# Antibody variants against a Pseudoalteromonas phosphate-binding protein

The target is the phosphate ABC transporter substrate-binding protein from Pseudoalteromonas.

Target sequence: MKIFKAIFFLTVLSSIVTTTSSAALSVVVNKNNTSELSEAQVKNIFMGKLGQFTDGTEAVPVLFEAGKGARTAFDDTVLQRNTSQVDAVWSKLIFTGRRSPPLQAKDASEVLKEISSNPKAIGYLESGDVTDSVRVLATF

Starting antibody Fv, numbered sequentially along each chain: VH: QVQLVQSGAEVKKPGASVKVSCKASGYTFTDSSIHWVRQAPGQGLEWMGRIWPEDGDTKYAPRLQDRVTMTRDTSTSTVYMELSSLRSEDTAVYYCARDKQLSFDYWGQGTTVTVSS VL: DVVMTQSPLSLPVTLGQPASISCKSSQSLQHSGGRTFLNWFQQRPGQSPRRLIYEVSARDSGVPDRFSGSGSGTDFTLKISRVEAEDVGVYYCMQVKQELVTFGQGTRLEIK

The predicted pose of the binder on its target:
């Protein structure tokens, strides 16, 4: 004995999930650098608010040139600033002598070269560009 | 496009003051400092100082710091340079320039200030 | 204070020939990490200065590739590989270090 057909009125609400196509970002240091930093400390280094690793040694940030590599993605998603705002902060720090200038890189290979040869350097890459020549300190 | 538009030419007597304006457009006014540079007739460029429009912070050339004042109005995206106790040697073209990463990428058209008795 | 000394101060050049302008600082302009904020500007007759070169060797947008900058420490050079009539004007080097901005005296380039 049968039948009830429940008329199920299914309104399909298509939520367009906008997947951000941003690749994950890896913060990298020299393989001999055993320092650990919190997410906040990483952000503070790249905004010039913190100038050293936890052991007190100088931290030298490596930035991509404006519009190059992972620059825009890092500034937007990690620092929550546009690149013009980040550059303004550094320009004032450098002009007043409060911080040394960050190093500049044109592409991922320059970041890898600098990080692998400089124990004080801290930089970032798209996670897909990381090689075994560097140590990943954080991923965002 | 970035523009720096300065106020018009001024003729002043010795002992007076002059106030030159520089209106910025085409970028976020508070993201760059503005510098002032002057050029006496037939002479080179002389840096006078700079202002950060965000907080109004200033640094002046030591030779001029007793006589120069720089201010800004963020609502009009305008900086001002005032030079007091004018002398004949202050006769010059006065330029504003935008600083990006310790370089001057855009310059105003210049304002001629003539100091004569 | 940092003193910037240009040479020559007057540079007559035959059209189509190279030109070279020296800029020397009284102290090293290099920051830790090797960066140097040395700039070159061109001022054509009756015009505002225009940026040519920033950070020693980076050519500004729209500057012809016949212009090149080089140098390090205290010694810097602007080169024009083939001088054209539109290159007439005065050329200035500029440094930024320790809250001060200093220009060279200028080099007047003219076609002879």
């Amino acid at each position: 004995m049968k039948i009830f057909k429940a008329i199920f009125f299914l309104t399909v609400l298509s939520s367009i999930v906008t997947t951000t196509s941003s690749a994950a970002l890896s913060v990298v240091v020299n393989k001999n650098n055993t320092s650990e930093l919190s997410e906040a400390q990483v952000k503070n280094i790249f905004m010039g608010k913190l100038g050293q690793f936890t052991d007190g040694t100088e931290a030298v940030p490596v930035l991509f040139e404006a519009g190059k590599g992972a620059r825009t993605a890092f500034d937007d998603t990690v620092l929550q600033r546009n690149t013009s705002q980040v550059d303004a902060v550094w320009s004032k720090l450098i002009f007043t002598g409060r911080r040394s200038p960050p190093l500049q890189a044109k592409d991922a290979s320059e970041v890898l070269k600098e990080i692998s040869s400089n124990p004080k350097a801290i930089g970032y890459l798209e996670s897909g560009d990381v090689t075994d020549s560097v140590r990943v300190l954080a991923t965002f | 496009q970035v523009q720096l538009v300065q106020s018009g030419a001024e003729v002043k007597k010795p002992g007076a003051s002059v106030k030159v304006s520089c209106k910025a457009s085409g970028y976020t006014f508070t993201d760059s400092s503005i510098h002032w540079v002057r050029q006496a007739p037939g002479q080179g460029l002389e840096w006078m100082g700079r202002i950060w429009p965000e907080d109004g912070d200033t640094k002046y050339a030591p030779r001029l710091q007793d006589r120069v004042t720089m201010t800004r109005d963020t609502s009009t995206s305008t900086v001002y340079m005032e030079l007091s106790s004018l002398r004949s040697e202050d006769t010059a073209v006065y330029y504003c320039a935008r600083d990006k990463q310790l370089s001057f990428d855009y310059w105003g058209q210049g304002t001629t200030v003539t100091v004569s008795s | 204070d940092v003193v910037m000394t240009q040479s020559p101060l007057s540079l007559p050049v035959t059209l189509g020939q190279p030109a070279s302008i020296s800029c020397k600082s009284s102290q090293s302009l290099q920051h830790s990490g090797g960066r140097t904020f040395l700039n070159w500007f061109q001022q054509r007759p009756g015009q505002s200065p225009r940026r040519l070169i920033y950070e020693v060797s980076a050519r500004d947008s729209g500057v012809p590739d016949r212009f090149s900058g080089s140098g390090s420490g205290t010694d810097f050079t602007l080169k024009i590989s083939r001088v054209e009539a539109e290159d007439v004007g005065v050329y200035y080097c500029m440094q930024v270090k320790q809250e001060l901005v200093t220009f060279g005296q200028g080099t007047r380039l003219e076609i002879k």

All structures and outcomes here come from computation, and none has been measured experimentally.

## 1. Light-chain position 35

What happens with R to W at position 35, in light-chain CDR-L1?

Prediction: The modelled interaction gets much weaker. In the starting design, the arginine lies against target P101 and Q104 and hydrogen-bonds to the backbone of target P102. The variant cannot be placed reliably on the target, so its contacts offer no explanation. This target loop may prefer a flexible, positive side chain to a rigid ring system. The starting design remains the current lead.

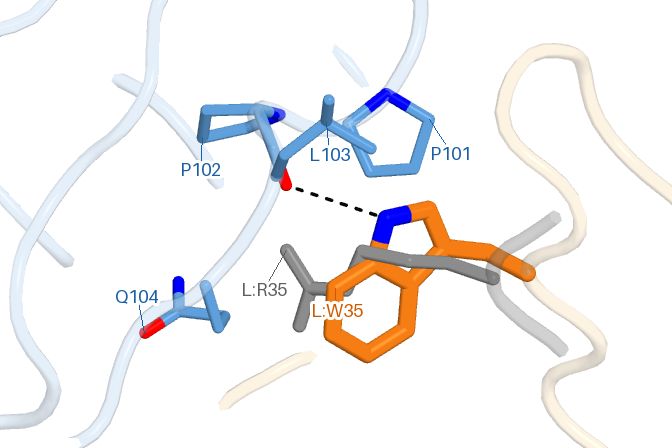
Light-chain R to W at position 35, with the old side chain in gray, the new one in orange, and target P101, P102, L103 and Q104 in blue. Throughout, dashed lines are the polar contacts of just the one model drawn; the text goes by what most predictions agree on, which may be fewer bonds.

## 2. Heavy-chain position 52

How does W to D at position 52, in heavy-chain CDR-H2, affect the design?

Prediction: This change is expected to enhance affinity. The tryptophan rests on target A88, S91 and K92, whereas the aspartate sits against K92 and forms a salt bridge with it.

Nearby heavy-chain contacts shift too. E54 replaces D55 as a salt-bridge partner of target K92, the backbones of heavy-chain T30 and D31 gain hydrogen bonds to that lysine, and D31 loses its contacts with target S84. Surrounding the lysine's positive charge with oxygen atoms probably outweighs the lost aromatic packing. This variant becomes the current lead.

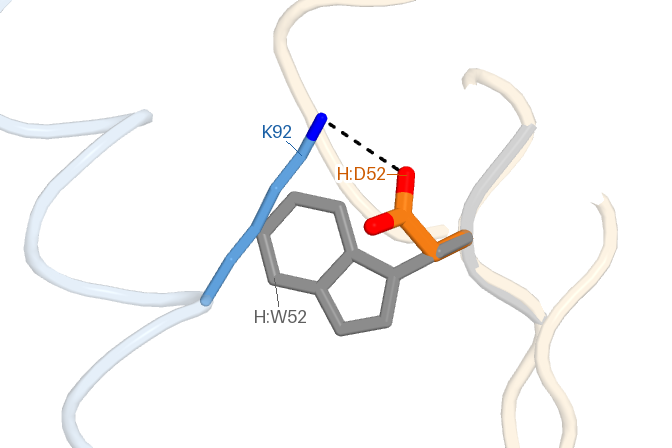
Heavy-chain W to D at position 52 beside target K92, with the previous binder overlaid on the new pose.

## 3. Light-chain position 35

With heavy-chain D52 in place, what does light-chain R to W at position 35 do?

Prediction: Computed binding goes down sharply. The arginine still meets target P101, P102 and Q104 in the current lead, and the tryptophan variant again has no dependable bound structure. The gain around target K92 apparently does not make this arginine dispensable, and it stays.

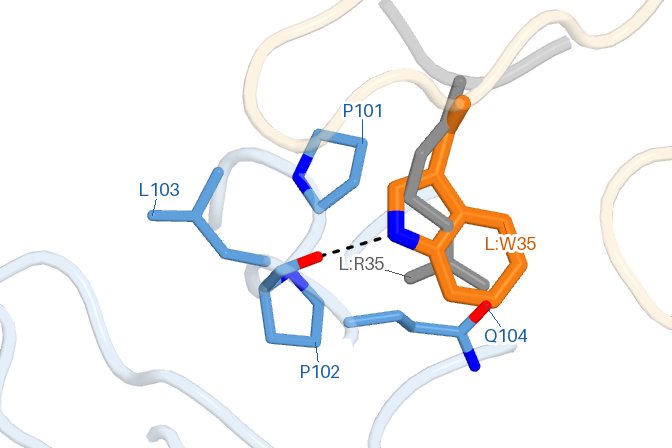
Light-chain R to W at position 35, shown with target P101 through Q104.

## 4. Heavy-chain position 100

What follows from K to H at position 100, in heavy-chain CDR-H3?

Prediction: The modelled interaction gets stronger. Both side chains rest against target S84, so the contacts do not explain the gain. A compact, mostly neutral ring may suit this part of the target helix better than a long, charged chain. Heavy-chain H100 joins D52 in the current lead.

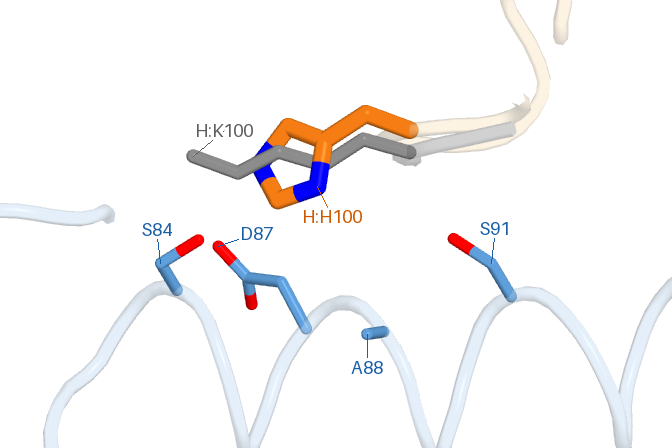
Heavy-chain K to H at position 100, with target S84, D87, A88 and S91.

## 5. Heavy-chain position 99

How does the design respond to D to Q at position 99, also in heavy-chain CDR-H3?

Prediction: Computed binding is essentially unchanged. The aspartate only grazes target S91, while the glutamine hydrogen-bonds to its side chain and backbone and leans on target F95. Heavy-chain H100 also gains contact with target D87 and A88, and light-chain R35 adds a hydrogen bond to target Q104. However, heavy-chain W47 loses its contact with target F95.

New hydrogen bonds replace bonds to water, which may be why the extra contacts bring no clear benefit. The change is not kept.

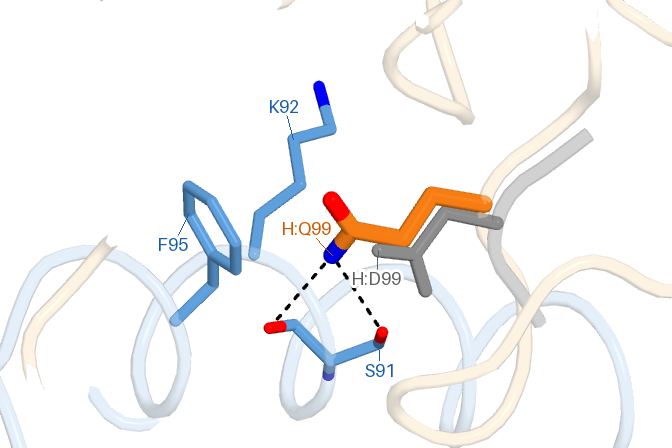
Heavy-chain D to Q at position 99, near target S91, K92 and F95.

## 6. Heavy-chain position 32 and light-chain position 58

What comes of pairing S to H at position 32 in heavy-chain CDR-H1 with A to K at position 58 in light-chain CDR-L2?

Prediction: Together, the changes are expected to enhance affinity. The serine only brushes target A88 and K92, while the histidine settles against A88. The alanine has no lasting contact with the target, while the longer lysine hydrogen-bonds to target Q104. Larger side chains plausibly bridge gaps at both sites, but this variant cannot separate their contributions. Both enter the current lead.

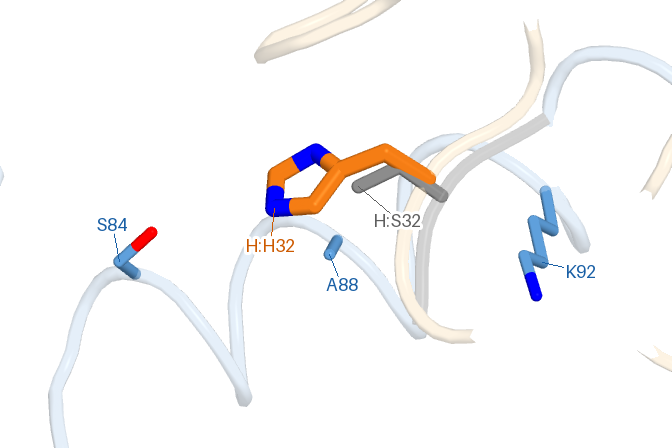
Heavy-chain S to H at position 32, with target S84, A88 and K92.

## 7. Light-chain positions 31 and 58

What is the effect of light-chain H to F at position 31, in CDR-L1, together with K to F at position 58?

Prediction: Computed binding goes down. Light-chain F31 retains the histidine's contact with target P101 and adds I94. Light-chain F58 lies against target E65 but cannot make the lysine's hydrogen bond to target Q104. The backbone of heavy-chain L102 also loses its hydrogen bond to target S91. The added nonpolar contact seems not to repay these losses, though neither change can be blamed alone. Neither is kept.

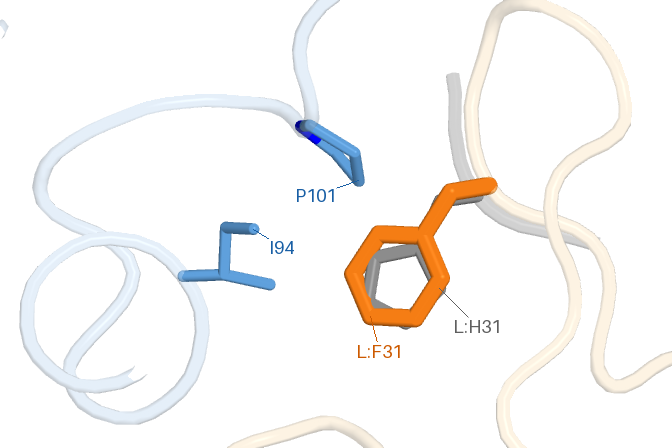
Light-chain H to F at position 31, beside target I94 and P101.

## 8. Light-chain positions 35 and 58

How does light-chain R to W at position 35 fare alongside K to N at position 58?

Prediction: The pair is expected to reduce affinity greatly. The tryptophan reproduces the arginine's contacts with target P101 and Q104 and its hydrogen bond to the P102 backbone, and also rests on P102. The shorter asparagine loses the lysine's hydrogen bond to target Q104.

Both changes remove a positive charge, which may matter even where contacts survive. Since the tryptophan is very costly by itself, the asparagine's share is unclear. The current lead stands.

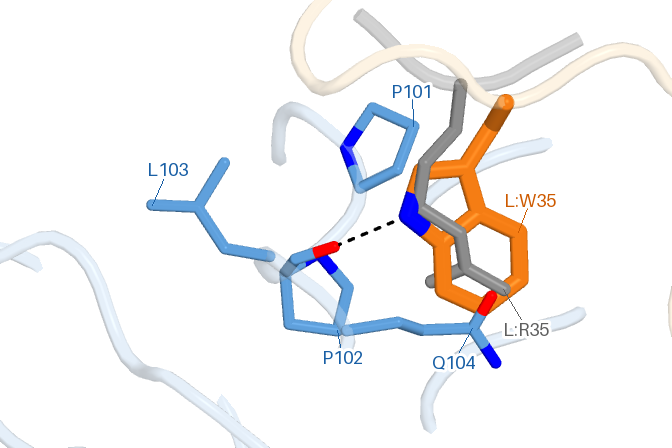
Light-chain R to W at position 35, alongside target P101, P102, L103 and Q104.

## 9. Light-chain position 37

What does F to V at position 37 do in light-chain CDR-L1?

Prediction: The modelled interaction becomes far weaker. The phenylalanine covers target I94 and P101, while valine makes no consistent contact. Light-chain H31 loses target P101 as well.

In the heavy chain, R50 shifts from target F95 to T96, D31 trades its backbone hydrogen bond to target K92 for contact with V89, and D52 gains a salt bridge with target R98. The ring probably both fills a hydrophobic space and helps set the antibody's position. Phenylalanine stays.

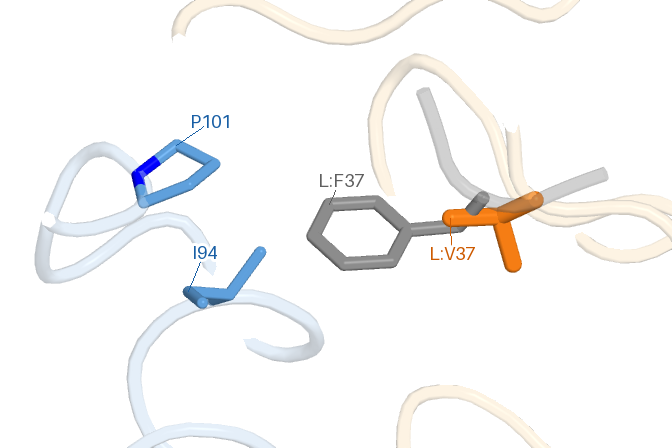
Light-chain F to V at position 37, with target I94 and P101.

## 10. Light-chain position 55

What happens when E to K at position 55 reverses a charge in light-chain CDR-L2?

Prediction: Computed binding goes down steeply. Either side chain only skims target Q104, but the variant loses the hydrogen bond from light-chain K58 to that residue. The glutamate may help position light-chain K58 or R35, which another lysine would repel. A residue with little direct contact can thus still matter, and the glutamate is retained.

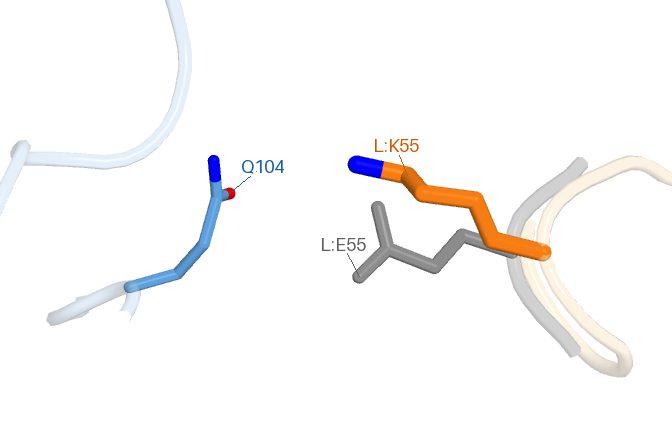
Light-chain E to K at position 55, near target Q104.

## 11. Heavy-chain position 102

How does L to F at position 102, in heavy-chain CDR-H3, compare with the current lead?

Prediction: It is expected to reduce affinity substantially. The leucine nestles against target S91, I94 and F95, with its backbone hydrogen-bonded to S91. Phenylalanine keeps the S91 and I94 contacts and reaches target W90 and P101, but leaves F95.

Heavy-chain H100 gains contact with target A88, and light-chain E99 and V101 with target G97 and F95, respectively. Meanwhile, light-chain R35 comes off target P101, and heavy-chain D31 loses its backbone hydrogen bond to target K92. The ring's shape may disturb a close fit. The change is dropped.

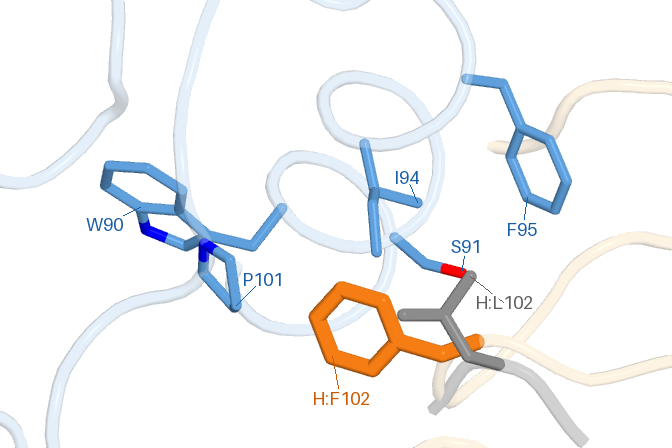
Heavy-chain L to F at position 102, among target W90, S91, I94, F95 and P101.

## 12. Heavy-chain position 32

What results from H to E at position 32 in heavy-chain CDR-H1?

Prediction: The modelled interaction gets weaker. Glutamate touches target A88 as histidine does, but the backbone hydrogen bond from heavy-chain L102 to target S91 disappears. A carboxylate is probably harder to shield from water against alanine than a mostly neutral ring is. The current lead keeps its histidine.

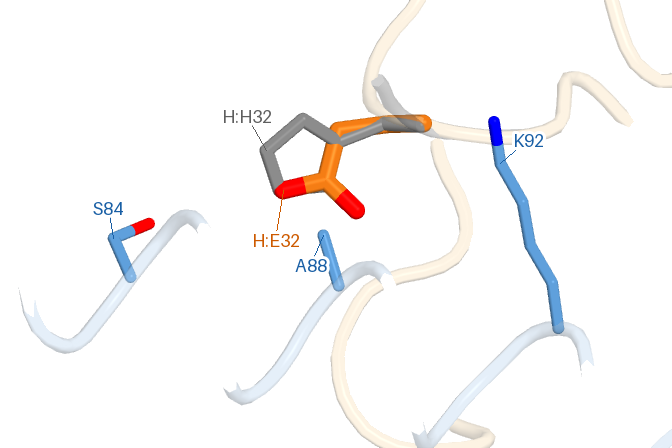
Heavy-chain H to E at position 32, shown with target S84, A88 and K92.

## 13. Heavy-chain position 33

What about S to N at position 33, next along heavy-chain CDR-H1?

Prediction: Expected affinity stays about level. The serine makes only glancing contact with target K92, as the asparagine does with K92 and F95. The backbones of heavy-chain D31 and L102 lose their hydrogen bonds to target K92 and S91, respectively. That suggests these bonds alone do not explain the declines in other variants that lose them. Serine stays.

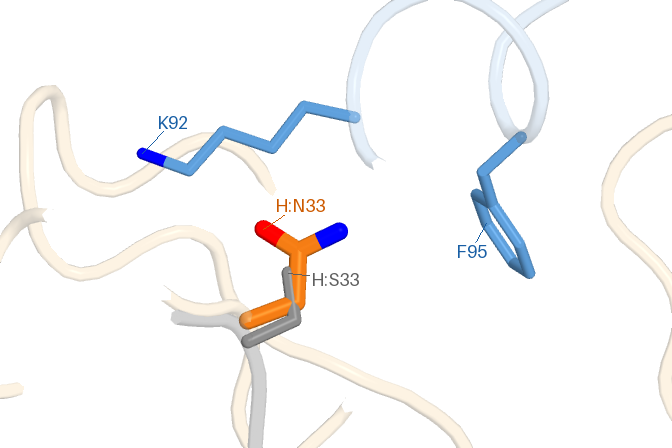
Heavy-chain S to N at position 33, near target K92 and F95.

## 14. Heavy-chain position 100 and light-chain position 35

How does heavy-chain H to S at position 100 combine with light-chain R to W at position 35?

Prediction: Computed binding goes down. The histidine lies against target S84 and D87, whereas the small serine scarcely reaches target S91. The tryptophan meets target P101, P102 and Q104 and preserves the hydrogen bond to the P102 backbone, but light-chain H31 loses target P101.

The decline is milder than in the other variants with this tryptophan, and the contacts do not say why. Neither change is carried forward.

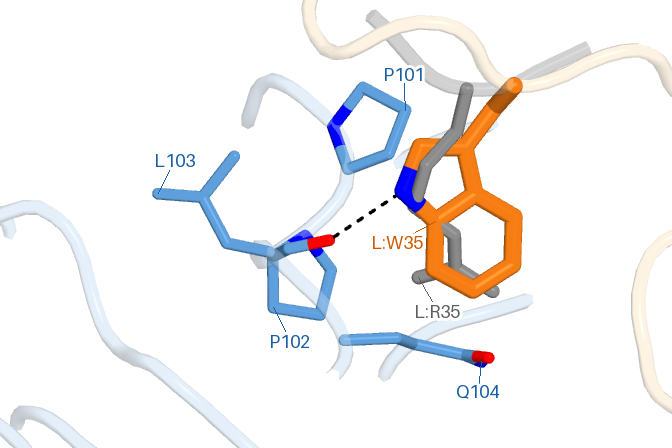
Light-chain R to W at position 35, next to target residues P101 to Q104.

## 15. Heavy-chain position 102

What is the effect of L to I at position 102 in heavy-chain CDR-H3?

Prediction: The modelled interaction gets much weaker. Isoleucine retains the leucine's contacts with target S91, I94 and F95, including the backbone hydrogen bond. Heavy-chain D99 and light-chain V101 gain contact with target F95, and heavy-chain H100 with target A88. However, heavy-chain R50 leaves target F95, and heavy-chain D31 loses its backbone hydrogen bond to target K92.

These shifts do not clearly account for so large a drop. Since phenylalanine also fares poorly, the site appears to depend on leucine's particular shape. Leucine stays.

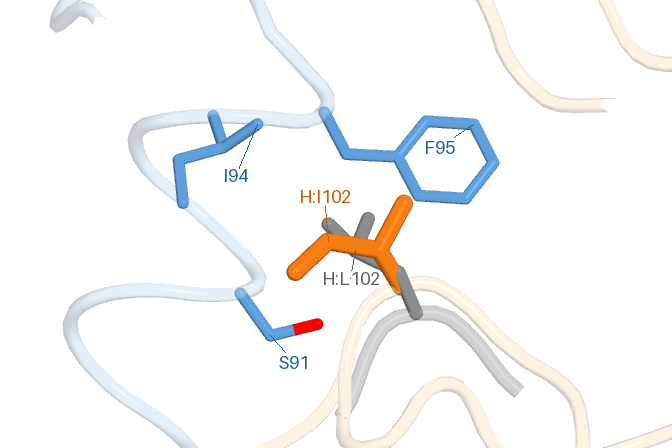
Heavy-chain L to I at position 102, with target S91, I94 and F95.

## The final design

Variant 6 is the best overall, with computed binding far stronger than the start's and a confidently predicted interface. It carries heavy-chain S to H at position 32, W to D at position 52 and K to H at position 100, plus light-chain A to K at position 58.

Final sequence: VH: QVQLVQSGAEVKKPGASVKVSCKASGYTFTDHSIHWVRQAPGQGLEWMGRIDPEDGDTKYAPRLQDRVTMTRDTSTSTVYMELSSLRSEDTAVYYCARDHQLSFDYWGQGTTVTVSS VL: DVVMTQSPLSLPVTLGQPASISCKSSQSLQHSGGRTFLNWFQQRPGQSPRRLIYEVSKRDSGVPDRFSGSGSGTDFTLKISRVEAEDVGVYYCMQVKQELVTFGQGTRLEIK

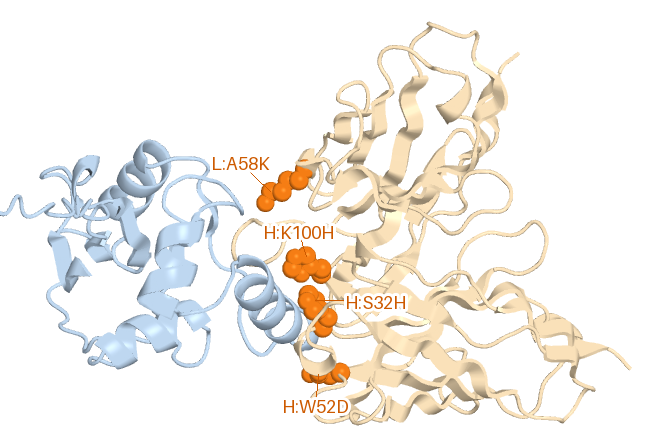
The whole final complex, with the target in pale blue, the binder in pale orange and the side chains that differ from the start as orange spheres.

## What this target wants from a binder

Around target K92, the predictions favor acidic side chains at heavy-chain positions 52 and 54, supported by the backbones of heavy-chain T30 and D31. Along target S84, D87 and A88, they favor histidines at heavy-chain positions 100 and 32.

Target I94, F95 and P101 call for closely fitted hydrophobic partners, especially leucine at heavy-chain position 102 and phenylalanine at light-chain position 37. Heavy-chain H35, W47 and R50 and light-chain V96 and E99 also surround target F95, though no variant tests them.

Near target P101 to Q104, the predictions favor light-chain R35 and an acidic E55. A hydrogen-bond donor such as light-chain K58 also seems useful, although that position is never changed alone.

They weigh against tryptophan at light-chain position 35, valine at 37 and a charge reversal at 55, and against glutamate at heavy-chain position 32 and phenylalanine or isoleucine at 102. Across these variants, suitable charge and shape appear to matter more to computed binding than extra contacts do.